# Varying an antibody Fv against ribosomal protein uS15

The target is small ribosomal subunit protein uS15.

Target sequence: MIDKQQVISDNAAGANDTGSTAVQVALLTARINNLAGHLQTNKKDKAGQRGLQLMNGQRRRLLKYLERTDYDAYIALTDKLGIRRGQRIVR

Starting Fv, with its heavy chain (HC) and light chain (LC) each numbered sequentially: VH: EVQLVESGGGLVQPGRSLRLSCTASGFTLSLYSMSWVRQAPGKGLEWVAEITSFFDGYHTEYAESVKGRFTISRDDSKSIVYLQMNSLRTEDTALYYCTRIVLGLVPGSEYYYYAMDVWGKGTTVTVSS VL: DIQMTQSPSSVSASVGDRVTITCRASQSYRNNLNWYQQKPGKAPKLLIYAAKYLESGVPSRFSGSGSGTDFTLTISSLQPEDFASYFCQQAYGGIWTFGGGTKVEME

Predicted complex (target, then binder):
Amino acid sequence: MIDKQQVISDNAAGANDTGSTAVQVALLTARINNLAGHLQTNKKDKAGQRGLQLMNGQRRRLLKYLERTDYDAYIALTDKLGIRRGQRIVR
Amino acid sequence: EVQLVESGGGLVQPGRSLRLSCTASGFTLSLYSMSWVRQAPGKGLEWVAEITSFFDGYHTEYAESVKGRFTISRDDSKSIVYLQMNSLRTEDTALYYCTRIVLGLVPGSEYYYYAMDVWGKGTTVTVSS
Amino acid sequence: DIQMTQSPSSVSASVGDRVTITCRASQSYRNNLNWYQQKPGKAPKLLIYAAKYLESGVPSRFSGSGSGTDFTLTISSLQPEDFASYFCQQAYGGIWTFGGGTKVEME
Repeated sequence: MIDKQQVISDNAAGANDTGSTAVQVALLTARINNLAGHLQTNKKDKAGQRGLQLMNGQRRRLLKYLERTDYDAYIALTDKLGIRRGQRIVR
Repeated sequence: EVQLVESGGGLVQPGRSLRLSCTASGFTLSLYSMSWVRQAPGKGLEWVAEITSFFDGYHTEYAESVKGRFTISRDDSKSIVYLQMNSLRTEDTALYYCTRIVLGLVPGSEYYYYAMDVWGKGTTVTVSS
Repeated sequence: DIQMTQSPSSVSASVGDRVTITCRASQSYRNNLNWYQQKPGKAPKLLIYAAKYLESGVPSRFSGSGSGTDFTLTISSLQPEDFASYFCQQAYGGIWTFGGGTKVEME
């Protein structure tokens, strides 16, 4: 079970940062990891497989946006969440 | 039940090419980053290359010693990871291990870790004149 | 890139001894350091992850400690099956670096 409040608290930049890009990436990461674990034991769940692909795509788009708009936050968040970067630091 | 089996090693002359294969079973390959680690006879461990999972877009990274000569790739539909080794040198002589990389949450923390949690038995590459 | 300096390169010890192995990283990157055990003729096996947490099935006589750039693996009371080589490892920026290894041998 995902603790949304804990994830928001751990990733918010301040009290009113509950919907920021960093928080959204953190929530997606928790959901992705939970679904991936479920799919290891439920390999015939095709709706779950499609959902995983969709969430991963959304997370990648948000990460591209964060990289463009707040590079320091992008580096800190990807390091924290274990998300591999493409090794491209372009401004 | 989780297994990694390497193959394709052998004796080759310097300057030649060789392709290693790593067959994975007991888990869904696409969900894991995978790597190659080598160990020269009587020496320590040296990381060679990594290919990330579907989640991270199948990015590759290489040790400086092999960059430009080696290529890691994967075919998730066949559950196989490859290492294409071109322009082989005598210093590439080693036992080559395939490894699985786990991503886990550090206990009691908001941070994640990576570790090589599954290793194959390795395949031997000997580069000699 | 991170350089990993592991010491000692070998240690001779007897069953029951306390063994301490150190690993120093050239730069600090959290406590994302792993330890591996390799018995002769076998593949390495993950022993400790994230500096101090034991992999499943690893006996409690093994412990890891340290932070920043200095890390320690301790075997509190060496057993016959612990004679092996040990490697520290750190990952940063998608690059993996192993220490040079420590061979623990029977005195």

Every structure and every effect on binding described here comes from computation, with no experiment behind it.

## The heavy-chain loops and CDR-L3

What happens when HC G57E in CDR-H2 is paired with LC A91L in CDR-L3? The pair is expected to enhance affinity over the start. Neither original residue holds a steady contact, whereas HC Glu57 forms a salt bridge with target Arg60 and LC Leu91 grazes target Arg84. The new charge pair is a plausible reason, though the swaps are not tested separately. Both carry forward.

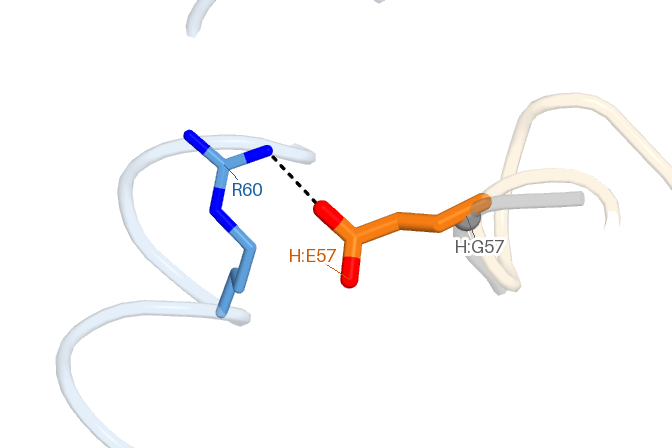
HC G57E beside target Arg60, with the old side chain in gray, the new one in orange and target residues in blue. Here and below, any dashes link polar atoms that lie close in one sampled model; the text counts only contacts that most of the models share.

How does CDR-H1 respond to HC F27D/T28E? These swaps are expected to reduce affinity sharply against the best design so far. HC Phe27 had brushed target Gln40 and Lys43, and the backbone of HC Thr28 had hydrogen-bonded to Gln40. The variant cannot be placed reliably, so its contacts are unknown. Losing a phenylalanine that may support the loop is one possible cause.

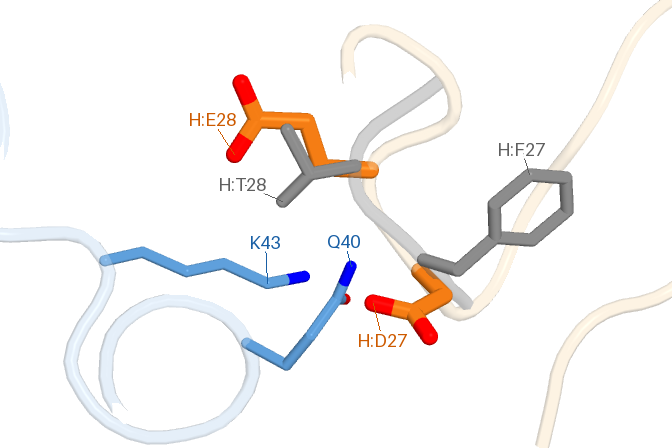
HC F27D/T28E overlaid on the earlier design's pose, near target Gln40 and Lys43.

What about HC F54I/Y111L, which makes two aromatic residues aliphatic? The prediction is a large drop in affinity, again without a dependable pose. HC Phe54 in CDR-H2 had rested against target Leu52, Gln53 and Asn56, and HC Tyr111 in CDR-H3 against target Lys80. Branched side chains may cover these surfaces less well, but either swap could be responsible.

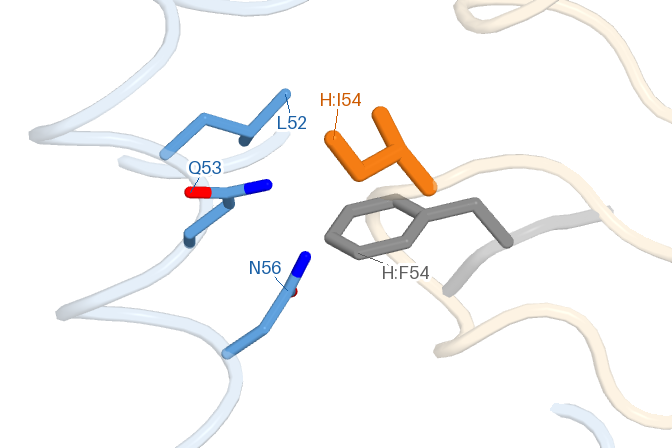
HC F54I with target Leu52, Gln53 and Asn56.

Where does HC T28I/F55L lead? This round is expected to enhance affinity. HC Ile28 keeps the backbone hydrogen bond to target Gln40 and adds packing against Leu39, Gln40 and Lys43, plausibly because it offers more nonpolar surface than threonine. In CDR-H2, HC Leu55 retains the phenylalanine's contacts with target Ile32 and Leu52, gives up Ala36, and gains packing and a backbone hydrogen bond with Asn56. The credit cannot be divided, and both swaps join the best design so far.

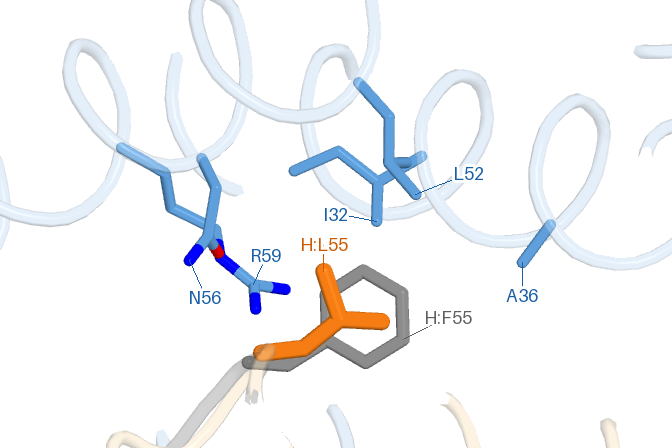
HC F55L among target Ile32, Ala36, Leu52, Asn56 and Arg59.

## Around target Lys80, Gly82 and Arg84

What comes of shortening two glutamates with HC E50S/E110D? The combination is expected to reduce affinity greatly. In CDR-H2, HC Ser50 loses the glutamate's salt bridge to target Arg84 and finds no steady replacement. In CDR-H3, HC Asp110 keeps the bridge to target Lys80 and no longer sits close to the like charge of target Asp10. That looks harmless, which points to the lost Arg84 bridge as the likelier cost.

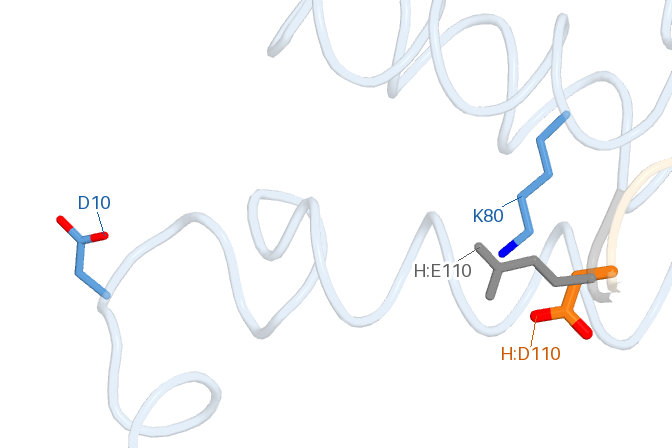
HC E110D with target Asp10 and Lys80.

What does HC L103E do in CDR-H3? This single swap is expected to reduce affinity steeply. The leucine had lain against target Gly82, while the glutamate variant has no trustworthy pose. A glycine offers close backbone packing and no countercharge, so a carboxylate here probably pays for shedding water and gets little back.

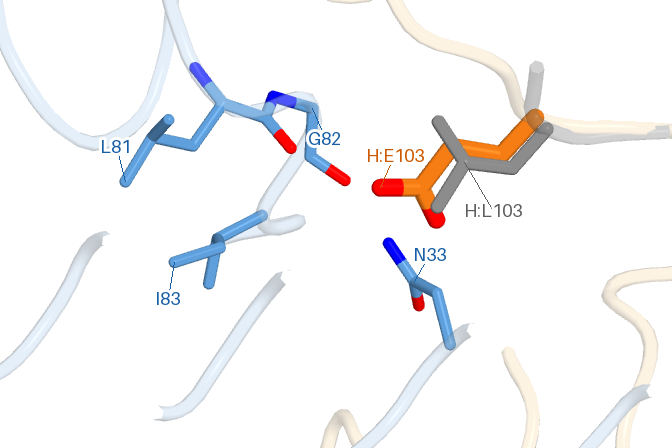
HC L103E superimposed on the earlier design's pose, with target Asn33, Leu81, Gly82 and Ile83.

And if HC T52D/D56F moves an acid along CDR-H2? Predicted affinity falls a long way. HC Asp52 touches target Arg84, as the threonine did, and adds a salt bridge. HC Phe56 lies against target Ile83 and Arg84 but cannot make the aspartate's hydrogen bond to the Arg84 backbone. The extra charge pair apparently fails to replace that bond, although HC Asp52 could carry a cost of its own.

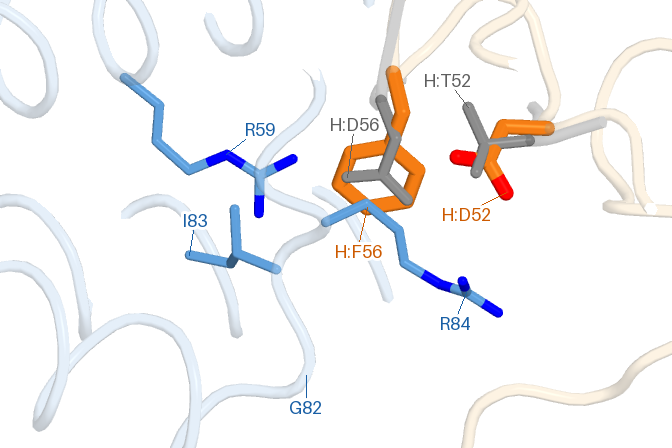
HC T52D/D56F with target Arg59, Gly82, Ile83 and Arg84.

How does a smaller ring fare in CDR-H3, with HC Y114H? The swap is expected to enhance affinity, and it carries forward. Like the tyrosine, HC His114 hydrogen-bonds to the backbone of target Gly82 and sits against Gly82 and Arg84. The difference appears nearby, where LC Leu91 now packs against target Arg84. The compact histidine may let both chains settle more closely around the arginine.

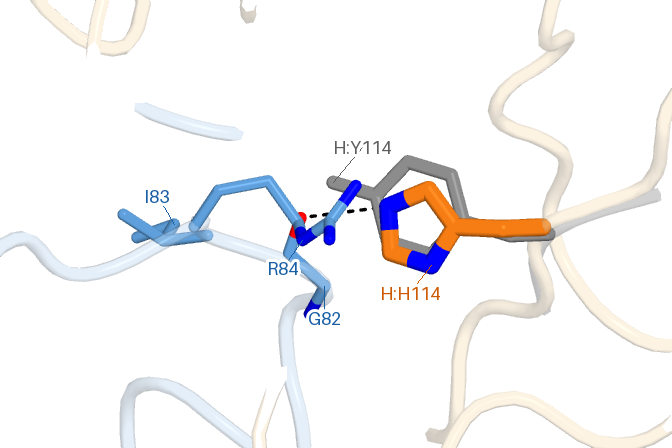
HC Y114H beside target Gly82, Ile83 and Arg84.

What about a larger ring in the same loop, HC Y111W? Affinity is expected to stay about level, so the tyrosine remains. Tryptophan keeps the contact with target Lys80 and extends to Asp79, but LC Arg30 loses its hydrogen bond to that aspartate's backbone. The gain and loss may cancel.

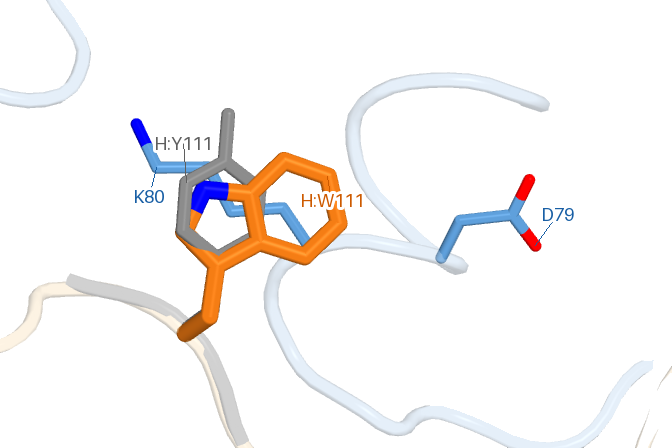
HC Y111W with target Asp79 and Lys80.

## The target's helices and its Arg84 loop

How does CDR-H2 take HC F54H/D56Y? The pair is expected to reduce affinity markedly. Where HC Phe54 had pressed against target Leu52 and Gln53, histidine only skims Asn56. HC Tyr56 contacts target Ile83 and Arg84 without the aspartate's hydrogen bond to the backbone. Two patches seem to suffer at once.

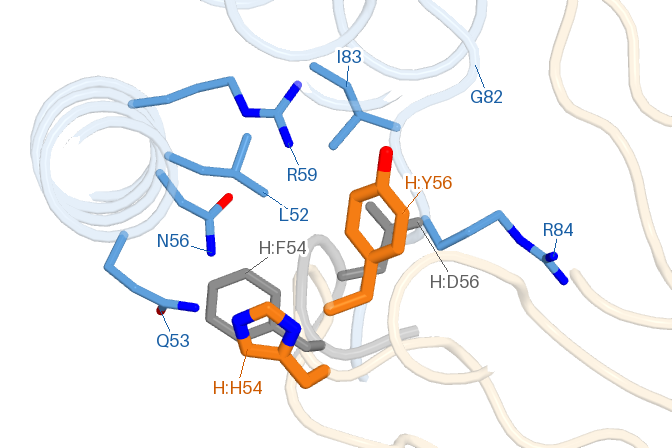
HC F54H/D56Y with target residues including Leu52, Gln53, Asn56, Ile83 and Arg84.

What follows from HC Y32N/F54M? Predicted affinity is essentially unchanged, and neither swap is kept. In CDR-H1, HC Asn32 turns the tyrosine's faint touch on target Gln40 into a hydrogen bond. HC Met54 holds on to target Gln53 but loses Leu52. A ring at this position thus appears dispensable, at least alongside HC Asn32.

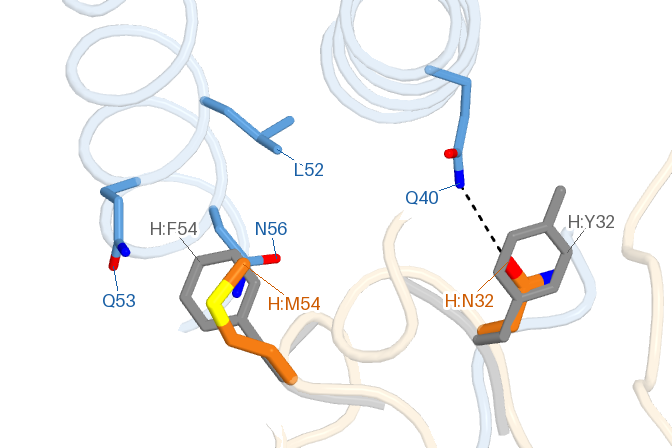
HC Y32N/F54M with target Gln40, Leu52, Gln53 and Asn56.

What if HC D56Y/H114D shifts an acid from CDR-H2 to CDR-H3? This round is expected to reduce affinity severely. HC Asp114 gains a salt bridge to target Arg84 but gives up the histidine's packing and its bond to the Gly82 backbone. HC Tyr56 again lacks the bond to the target's Arg84 backbone. As with HC T52D/D56F, a new salt bridge seems a poor trade for backbone recognition.

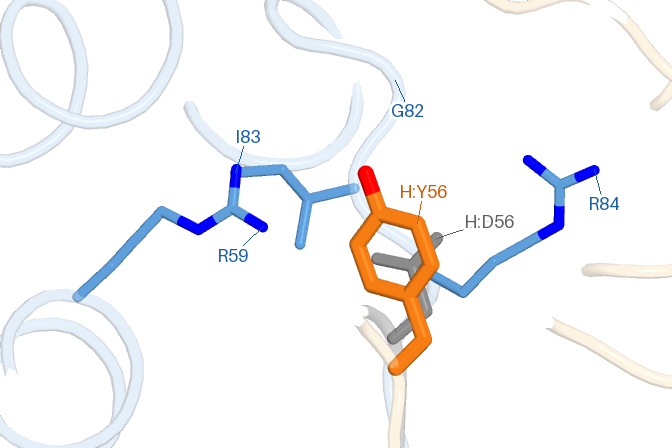
HC D56Y near target Arg59, Gly82, Ile83 and Arg84.

How do the conservative swaps HC E50Q/D56E compare? They are expected to reduce affinity. HC Gln50 replaces the salt bridge to target Arg84 with a neutral hydrogen bond, while HC Glu56 preserves the aspartate's contacts with that arginine. Together with the round containing HC E50S, this suggests that charge matters at HC position 50, though neither round isolates it.

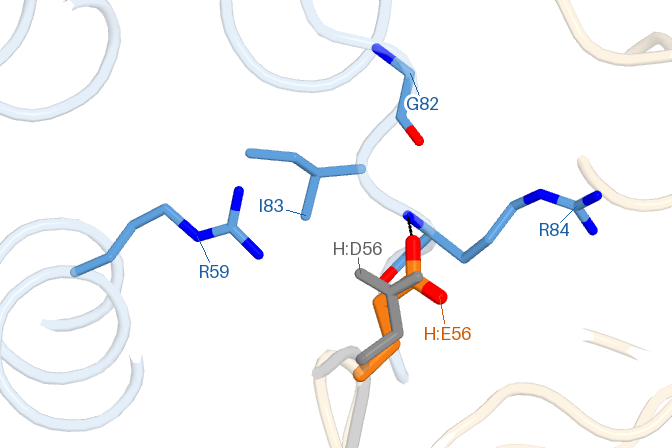
HC D56E with target Arg59, Gly82, Ile83 and Arg84.

What does extra bulk in CDR-H1 bring, with HC Y32W? Little change in affinity is expected, and the best design so far stands. Tryptophan leans on target Gln40, which the tyrosine hardly reached. Meanwhile HC Ile28 loses target Leu39 and LC Arg30 loses its bond to target Asp79, perhaps offsetting the gain.

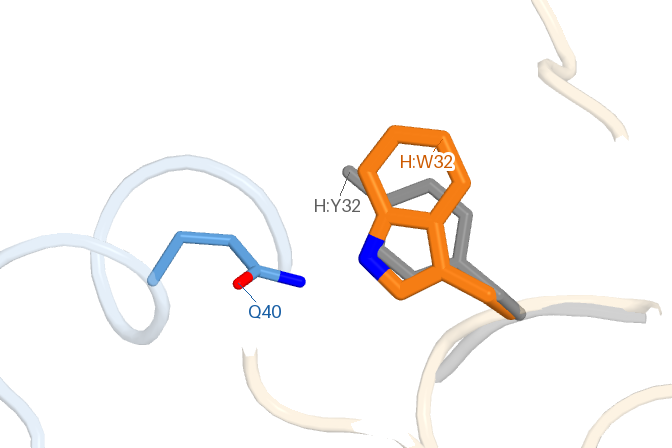
HC Y32W beside target Gln40.

What is the effect of HC H114Y together with LC G94S? The combination is expected to reduce affinity. In CDR-L3, serine only grazes target Arg84, as glycine did. HC Tyr114 makes the same contacts as histidine, but LC Leu91 loses its packing against target Arg84, and HC Leu103 its packing against target Gly82. This agrees with the earlier preference for histidine, although the serine may contribute.

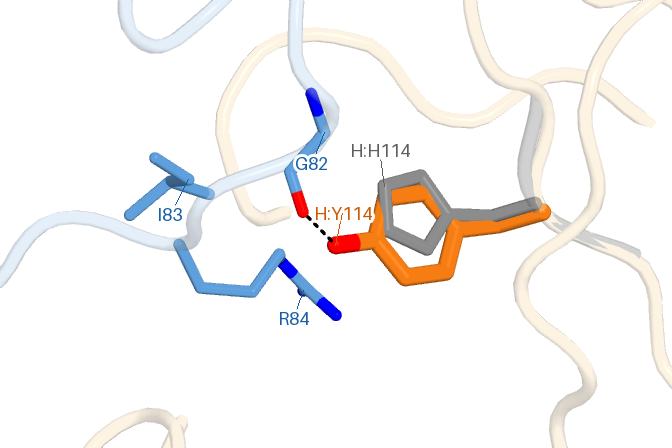
HC H114Y with target Gly82, Ile83 and Arg84.

## Near target Ile32 and Asn33

How does HC L55Y play out in CDR-H2? It is expected to reduce affinity. Tyrosine still meets target Ile32 and Leu52, but the leucine's packing and backbone hydrogen bond with target Asn56 disappear. Since leucine also replaced phenylalanine in a favorable round, this site may suit an aliphatic side chain better than a bulky ring.

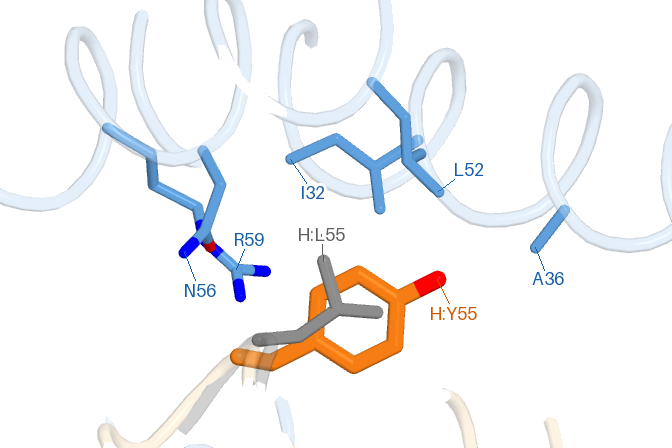
HC L55Y among target Ile32, Ala36, Leu52, Asn56 and Arg59.

What happens when HC Y32V/Y112H replaces two tyrosines? Affinity is expected to hold roughly steady, and the swaps are not adopted. HC Val32 stays at the fringe of target Gln40. In CDR-H3, HC His112 keeps the backbone-to-backbone hydrogen bond with target Lys80 and the packing against Leu81, and adds a bond to the Lys80 backbone. The contacts do not clearly explain why that brings no benefit.

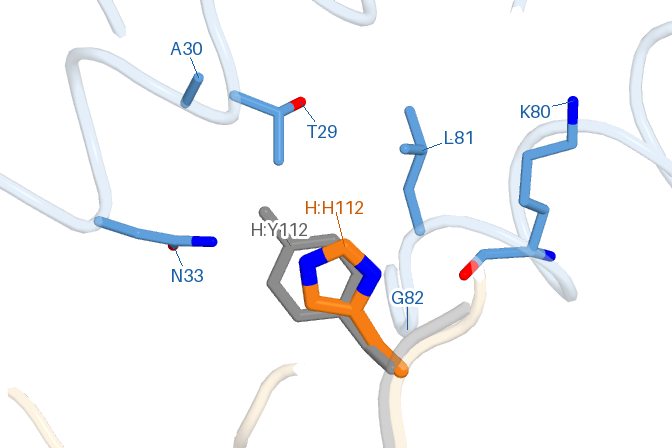
HC Y112H with target Thr29, Ala30, Asn33, Lys80, Leu81 and Gly82.

## The whole interface

The best design overall combines HC T28I/F55L/G57E/Y114H with LC A91L. Its interface is modelled with confidence, and together these swaps are expected to enhance affinity greatly over the start.

Its sequence: VH: EVQLVESGGGLVQPGRSLRLSCTASGFILSLYSMSWVRQAPGKGLEWVAEITSFLDEYHTEYAESVKGRFTISRDDSKSIVYLQMNSLRTEDTALYYCTRIVLGLVPGSEYYYHAMDVWGKGTTVTVSS VL: DIQMTQSPSSVSASVGDRVTITCRASQSYRNNLNWYQQKPGKAPKLLIYAAKYLESGVPSRFSGSGSGTDFTLTISSLQPEDFASYFCQQLYGGIWTFGGGTKVEME

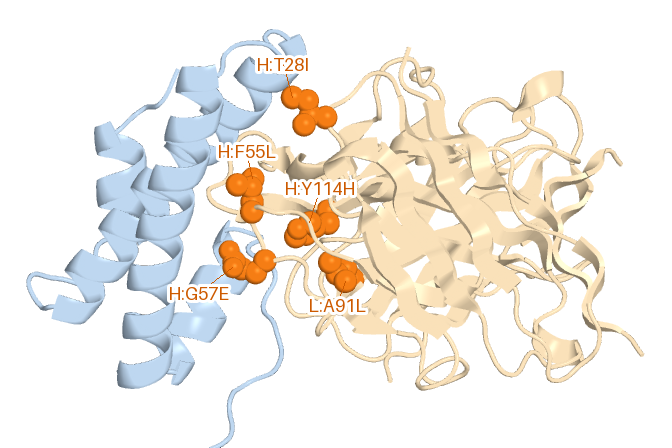
The final complex, with the target in pale blue, the binder in pale orange and the side chains that differ from the start as orange spheres.

The predictions favor a binder that surrounds target Arg84 and bonds to the backbone of its loop. That means an acid at HC 50 for the salt bridge, aspartate at HC 56 and histidine at HC 114 for the backbone, and leucines at HC 103 and LC 91 for packing. Elsewhere, HC Glu57 and HC Glu110 pair with target Arg60 and Lys80.

Along the target's helices, the favored side chains are nonpolar: isoleucine at HC 28, leucine at HC 55, and phenylalanine or possibly methionine at HC 54. HC 111 accepts tyrosine or tryptophan, HC 112 appears to accept tyrosine or histidine, and HC 32 tolerates varied chemistry.

Single swaps argue against glutamate at HC 103 and tyrosine at HC 55 or HC 114. Paired swaps, less directly, argue against neutralizing HC 50, placing acids at HC 27 and HC 28, or making HC 54 and HC 111 both aliphatic. Every variant with an aromatic residue at HC 56 is predicted to bind far more weakly, even when it gains a salt bridge elsewhere.